# Shaping a minibinder for NAD kinase

How can a small helical protein cover a surface where greasy side chains lie among charged and hydrogen-bonding groups? Burying the former is favorable, while taking water from the latter has a cost. That is the problem at this site on NAD kinase.

Target sequence: MNNHFKCIGIVGHPRHPTALTTHEMLYRWLCTKGYEVIVEQQIAHELQLKNVKTGTLAEIGQLADLAVVVGGDGNMLGAARTLARYDIKVIGINRGNLGFLTDLDPDNAQQQLADVLEGHYISEKRFLLEAQVCQQDCQKRISTAINEVVLHPGKVAHMIEFEVYIDEIFAFSQRSDGLIISTPTGSTAYSLSAGGPILTPSLDAITLVPMFPHTLSARPLVINSSSTIRLRFSHRRNDLEISCDSQIALPIQEGEDVLIRRCDYHLNLIHPKDYSYFNTLSTKLGWSKKLF

Starting binder, 78 residues: DEDLKELKEIYKSSEDPEERELAKILIELFKSGDLDLRLIERAQRLIERFKRNGEEEIARLYYYFLLRWVRRVESNDQ

The predicted pose of the binder on its target:
């Protein structure tokens, strides 16, 4: 079997001392195994790691074959939004709680990662959304999301009115507190909390989930991920925003609309060989185990 | 923090058994430190019942407790 990994990135913001131990342990161990290892410079600085090679997240994306993200699903979202546009695989080590994106156990991470580095892994691609704020088809602001793009008021929550176009064809108008446009990956996050369905990650689908709709007939809508979504607004508004993965907000100014589509690149997510999405899902939902 | 404190006050003081149950679910969710999908779905069912019963302000309050929690988890809650 060919060794596909030569350079390993270590990323993810620690919140607890155990994350500190994990970063340094992985660095030293991987160097002992003969890998070139780069630690995200912000992390190395915050943890005061000495005698380690560092780089920005973008540099790791360009140079490394694999990024090991230490932390929960939120850490994965933060790192993966940048890493996904590079030809790099990403794997997550959780903080003791199983995540949808972070399924290596910190107590066994070295052994599990050793198996992965020998080629014993499952690979999948997760698409992202691209969200643009435009005026007269001129791009003004742009960002991406792994989980969701959310249209919402920027200040105080209130009812807003907007029109939704799918592939430039008017689909419907809505009055609600906002709209969640979610990937299958995001279907277990913001979308779920707003009443959206769970979609398995391999589906080529996007959900549109109204936030606290005023009309009793408003329901989540699922469309093909190849479609383009345009959001239009009828009146002067200076307090609307779109949020991407709850990490970046783009203001929407008067005369601007929003265009959302599947991003041209994917997150290359990998898992240990014993990974099962449905096992993760049932564990996090508290569903019963096999009866037979 | 302030959301958890408010939820605890509601749990102690509310005369509505369903409101107390919803507050309890959200307290458990906040303490879990995670997106516990079981608790999220239970909270949603109660929120929807308040909404169907015409108690939209109560439903909206708890809806936003839930959404702020998800936002905190996604933002890598500092």
């Amino acid at each position: 079997m060919n060794n596909h990994f030569k350079c390993i990135g270590i990323v993810g913001h620690p919140r607890h001392p155990t994350a500190l131990t994990t970063h340094e342990m992985l660095y030293r161990w991987l160097c002992t195994k003969g890998y070139e290892v780069i630690v995200e410079q912000q992390i190395a600085h915050e943890l005061q790691l000495k005698n380690v090679k560092t780089g920005t997240l973008a540099e790791i994306g360009q140079l490394a074959d694999l990024a090991v993200v230490v932390g929960g699903d939120g850490n994965m979202l933060g790192a993966a939004r940048t890493l996904a546009r590079y030809d790099i695989k990403v794997i997550g080590i959780n903080r003791g709680n199983l995540g949808f994106l972070t399924d290596l156990d910190p107590d066994n991470a070295q052994q599990q990662l050793a198996d992965v580095l020998e080629g014993h892994y499952i690979s999948e691609k997760r698409f992202l959304l691209e969200a643009q704020v435009c005026q007269q088809d001129c791009q003004k602001r742009i960002s991406t999301a792994i989980n969701e793009v959310v249209l919402h008021p920027g200040k105080v929550a209130h009812m807003i009115e907007f029109e939704v176009y799918i592939d430039e064809i008017f689909a419907f108008s809505q009055r609600s507190d906002g709209l969640i446009i979610s990937t299958p990956t995001g279907s277990t996050a913001y979308s779920l909390s707003a009443g959206g369905p769970i979609l398995t990650p391999s589906l080529d689908a996007i959900t549109l989930v109204p936030m606290f709709p005023h009309t009793l007939s408003a329901r989540p809508l699922v469309i093909n991920s190849s479609s383009t979504i345009r959001l239009r607004f009828s009146h002067r508004r200076n307090d609307l925003e779109i949020s991407c993965d709850s990490q970046i907000a783009l203001p929407i100014q008067e005369g601007e609309d929003v265009l959302i589509r599947r991003c041209d690149y994917h997150l290359n997510l990998i898992h240990p060989k014993d990974y099962s999405y449905f096992n993760t899902l049932s564990t996090k939902l508290g569903w019963s185990k096999k009866l037979f | 923090d302030e959301d958890l404190k408010e939820l605890k006050e509601i749990y102690k003081s509310s005369e509505d058994p369903e409101e107390r149950e919803l507050a309890k679910i959200l307290i458990e969710l906040f303490k879990s430190g995670d997106l516990d999908l079981r608790l999220i779905e239970r909270a949603q069912r109660l929120i929807e019942r308040f909404k169907r019963n015409g108690e939209e302000e109560i439903a909206r309050l708890y809806y936003y407790f839930l959404l702020r929690w998800v936002r905190r988890v996604e933002s890598n809650d500092q």

All structures and binding outcomes here come from computation, not experiment. Each step edits the reference, meaning the best binder so far.

## Step 1

Q: Binder L37 nestles among target F100, L192 and L285, while E41 touches target L285, Q44 hydrogen-bonds to the target backbone, and R60 pairs with target D177. What follows from L to M at position 37, E to D at 41, Q to E at 44 and R to K at 60?

A: A large predicted loss, with no reliable bound arrangement. Even conservative edits may upset reach and charge, but none can be singled out.

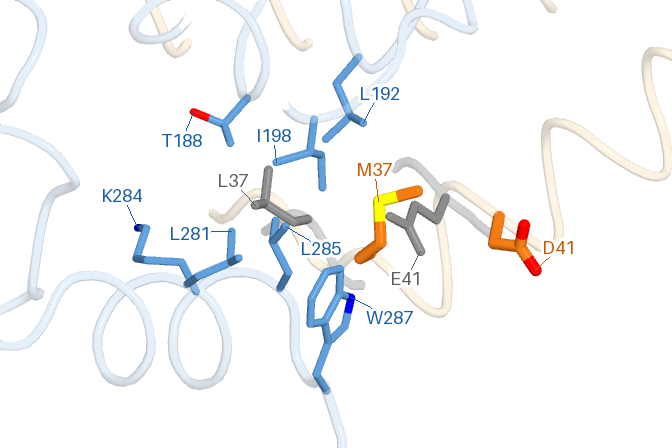
L to M at position 37 and E to D at 41 near target L192 and L285, with old side chains gray, new ones orange and target residues blue. The close-ups each come from a single predicted structure, whose polar contacts are dashed; some don't hold up in repeat predictions, and the text doesn't count them.

## Step 2

Q: Binder V70 rests on target Y190, and E74 hydrogen-bonds to target N147 and S246. What about V to I at position 70 with E to R at 74?

A: The predicted effect is negative. I70 touches more of the target, while R74 turns to target F100, T188 and A189. Losing the glutamate's hydrogen bonds may be the cost.

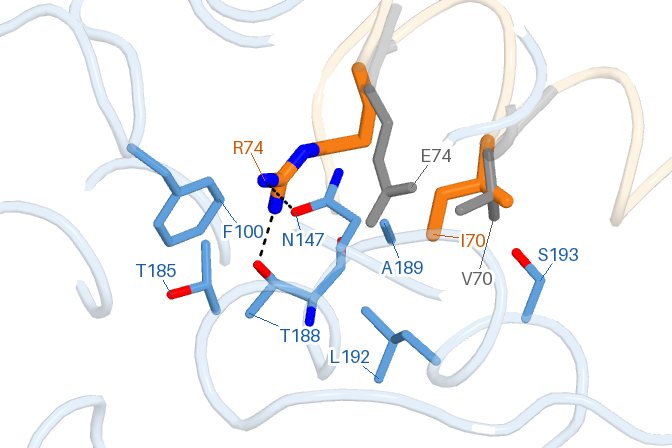
V to I at position 70 and E to R at 74 near target F100 and T188, with the old binder overlaid on the new pose.

## Step 3

Q: Binder E74 also lies near a like charge, target E148. How does E to K at position 74 fare alone?

A: The design is far less likely to bind, by the model, which cannot place it confidently. The glutamate's hydrogen bonds probably outweigh any repulsion.

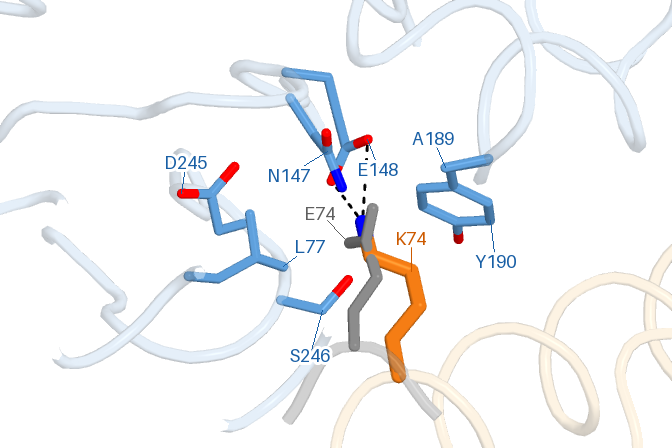
E to K at position 74 near target N147, E148 and S246.

## Step 4

Q: Binder S75 grazes target S246 and Q247. What does S to T at position 75 do?

A: The prediction is essentially unchanged, so the reference stays. T75 settles against target S246, but a few contacts elsewhere disappear, perhaps offsetting it.

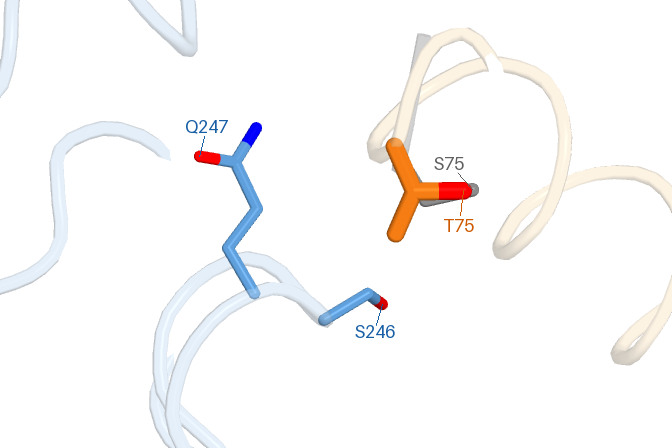
S to T at position 75 beside target S246 and Q247.

## Step 5

Q: Binder L67 meets target Y190 and S193, and V70 shares the tyrosine. What comes of L to F at position 67 with V to I at 70?

A: A predicted gain, and both edits enter the reference. Both new residues contact target Y190. Larger nonpolar side chains may cover its ring better, though their contributions are not separated.

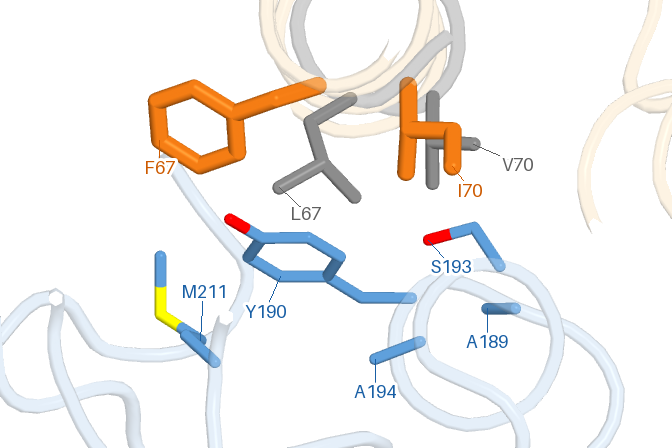
L to F at position 67 and V to I at 70 around target Y190.

## Step 6

Q: Binder V73 only brushes target G74. What happens with V to A at position 73?

A: The edit is expected to reduce affinity. A73 gains a backbone hydrogen bond to target G74, but binder Q44 and E74 lose packing against target S193 and D245, respectively. The binder may have shifted unfavorably.

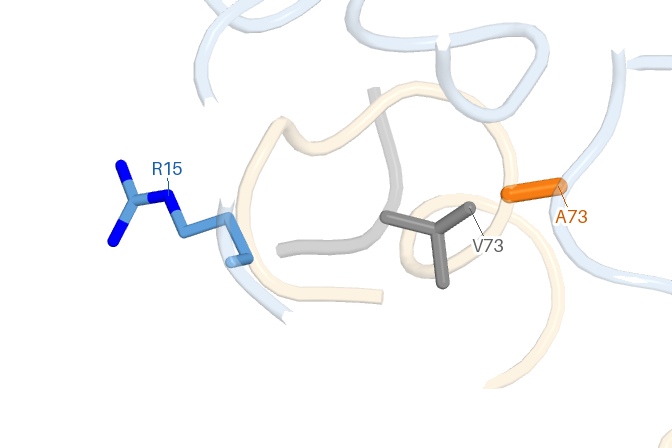
V to A at position 73, shown with target R15.

## Step 7

Q: Binder F67 lies against target Y190. What does F to Y at position 67 bring?

A: The predicted effect is strongly negative. Y67 keeps target Y190 and adds M211, so the contacts do not explain it. Possibly the hydroxyl is buried without a partner.

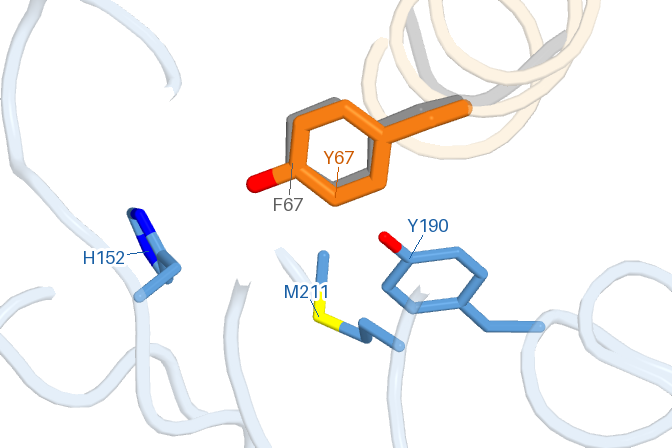
F to Y at position 67 among target H152, Y190 and M211.

## Step 8

Q: Binder L66 touches target S193, and E74 bonds to target N147 and S246. How do L to Y at position 66 and E to K at 74 fare?

A: They bring a large predicted loss and no trustworthy complex. The lysine did likewise alone, so the tyrosine's effect remains unknown.

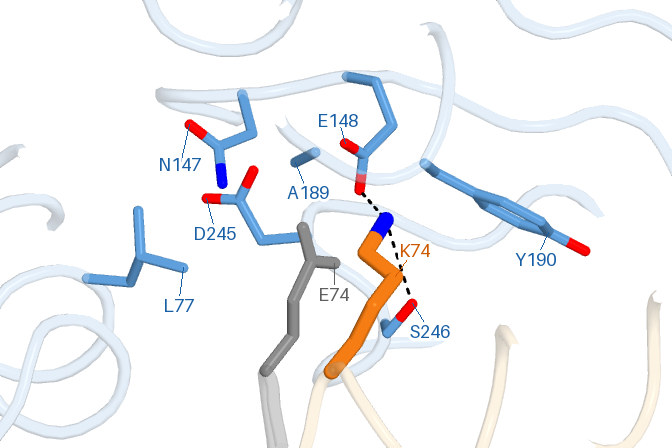
E to K at position 74 near target N147, D245 and S246.

## Step 9

Q: Binder S75 now sits against target S246. What does S to T at position 75 do in this reference?

A: It is expected to enhance affinity and is carried forward. T75 keeps the same partner, so contacts offer no explanation. The contrast with step 4 suggests a dependence on the edits at 67 and 70.

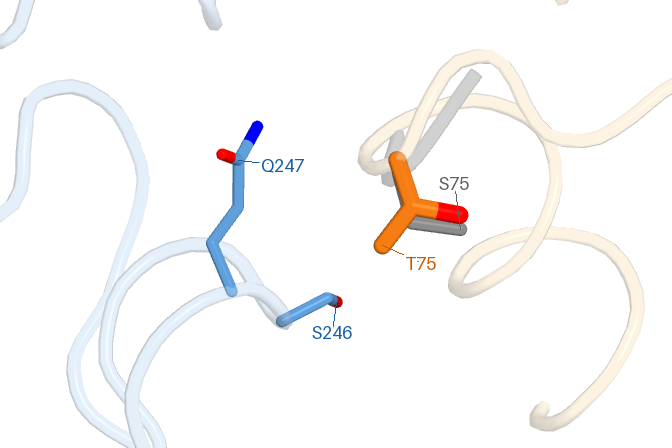
S to T at position 75 next to target S246 and Q247.

## Step 10

Q: Besides its hydrogen bonds, binder E74 contacts target L77, Y190 and D245. What about E to R at position 74 alone?

A: By the model, binding is much less likely. R74 forms a salt bridge with target E148 but gives up that packing and the bonds to target N147 and S246. Charge pairing apparently cannot replace the glutamate's fit.

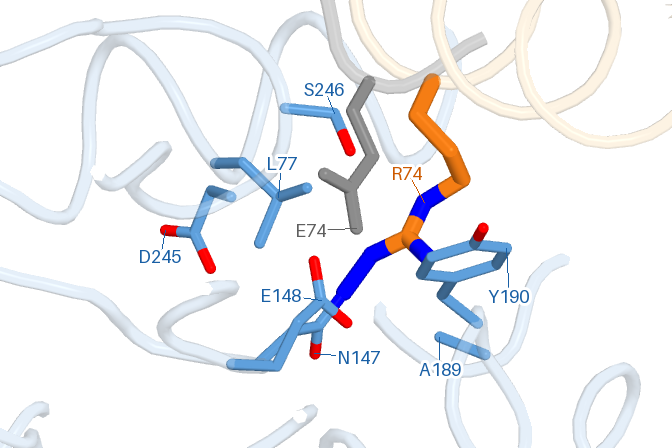
E to R at position 74 near target N147, E148 and S246.

## Step 11

Q: Binder D34 skims target N97, K51 and Y63 touch target F212, and L66 meets target S193. What follows from D to E at position 34, K to R at 51, Y to F at 63 and L to Q at 66?

A: The predicted effect is positive, and all four join the reference. R51 additionally reaches target L216, F63 retains target A194, M211 and F212, and E34 and Q66 make only glancing contact. Arginine's reach may help, but credit belongs to the set.

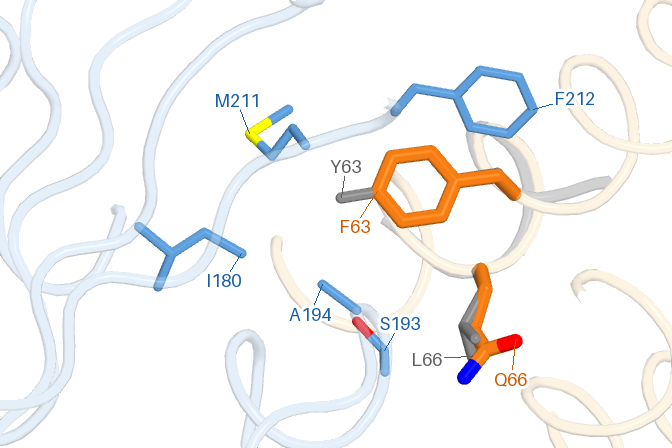
Y to F at position 63 and L to Q at 66 near target S193, M211 and F212.

## Step 12

Q: Binder E41 now scarcely reaches target L285. What does E to I at position 41 do?

A: It gives a predicted gain and is kept. I41 leans on target L192, and a nonpolar side chain plausibly suits this leucine patch better than a carboxylate.

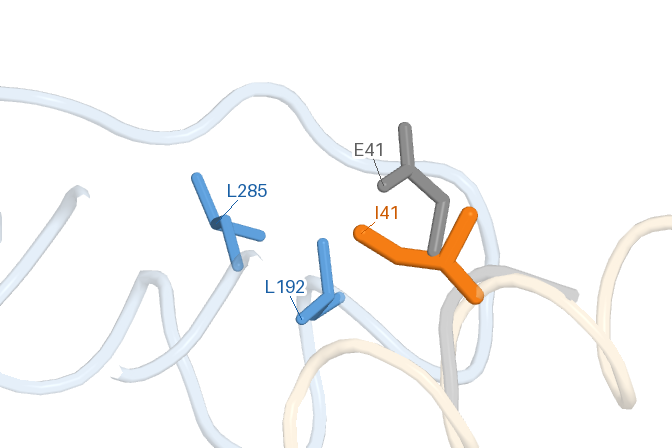
E to I at position 41 beside target L192 and L285.

## Step 13

Q: Binder Y64 hydrogen-bonds to target D177, and E74 to target N147 and S246. What comes of Y to W at position 64 with E to R at 74?

A: The pair is expected to reduce affinity sharply. W64 preserves the tyrosine's contacts, while R74 bonds to target E148, D245 and S246 but loses N147. Given step 10, arginine is the likelier cause.

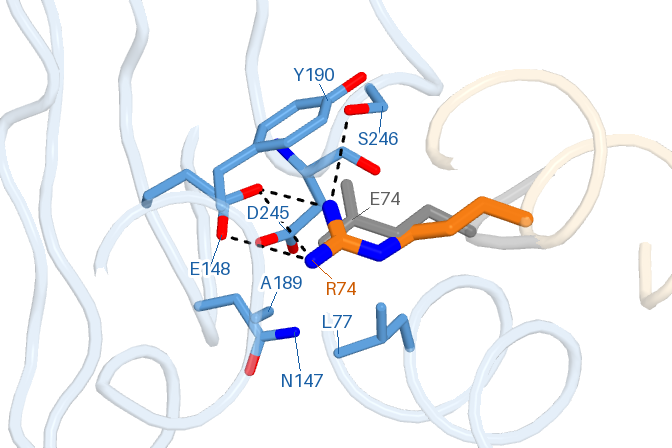
E to R at position 74 among target N147, E148 and D245.

## Step 14

Q: Binder A59 and F63 touch target F212, Q66 meets target S193, and I70 meets target Y190. What about A to M at position 59, F to D at 63, Q to H at 66 and I to Y at 70?

A: The predicted loss is large, and no dependable placement emerges. A buried charge at 63 or crowding by the larger residues could be responsible.

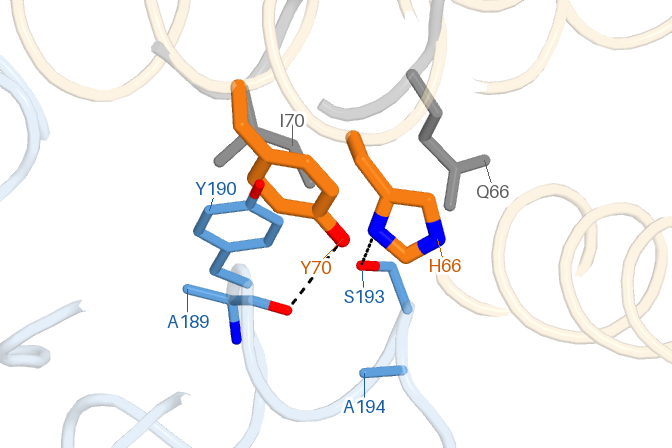
Q to H at position 66 and I to Y at 70 near target Y190 and S193.

## Step 15

Q: Binder I70 contacts target Y190, and R71 lies against target S246. How do I to V at position 70 and R to W at 71 fare?

A: The predicted effect is neutral, and neither is kept. V70 touches target A189 and Y190, and W71 retains the arginine's partners. These positions may be tolerant, or the edits may cancel.

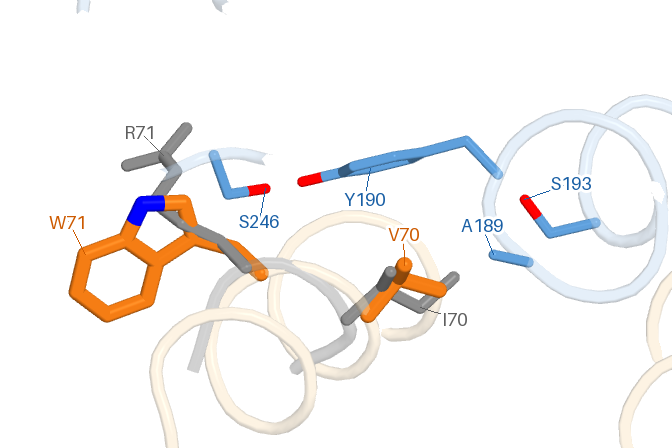
I to V at position 70 and R to W at 71 near target Y190 and S246.

## What the target asks of a binder

The best design is the reference from step 12, which also carries the edits of steps 5, 9 and 11. Its predicted gain over the start is large.

Final binder: DEDLKELKEIYKSSEDPEERELAKILIELFKSGELDLRLIIRAQRLIERFRRNGEEEIARLYFYFQFRWIRRVETNDQ

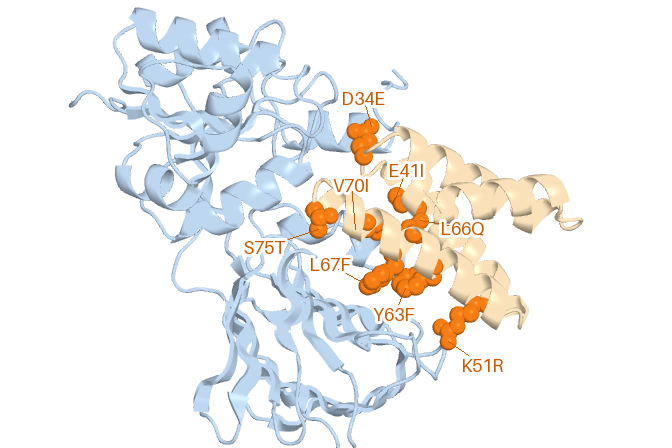
The final complex, with the target pale blue, the binder pale orange and side chains changed from the start as orange spheres.

The predictions favor nonpolar cover for three target patches: binder L37, I40 and I41 around target L192, binder A59 and F63 at target F212, and binder F67 and I70 at target Y190. In the modelled complex, binder R51 reaches target L216, binder R60 and Y64 bond to target D177, and binder T75 rests on target S246, favored once F67 and I70 are present.

Most consistently, the predictions favor glutamate at position 74, hydrogen-bonded to target N147 and S246 despite its acidic neighbors. They argue against lysine or arginine there, tyrosine at position 67 and alanine at position 73.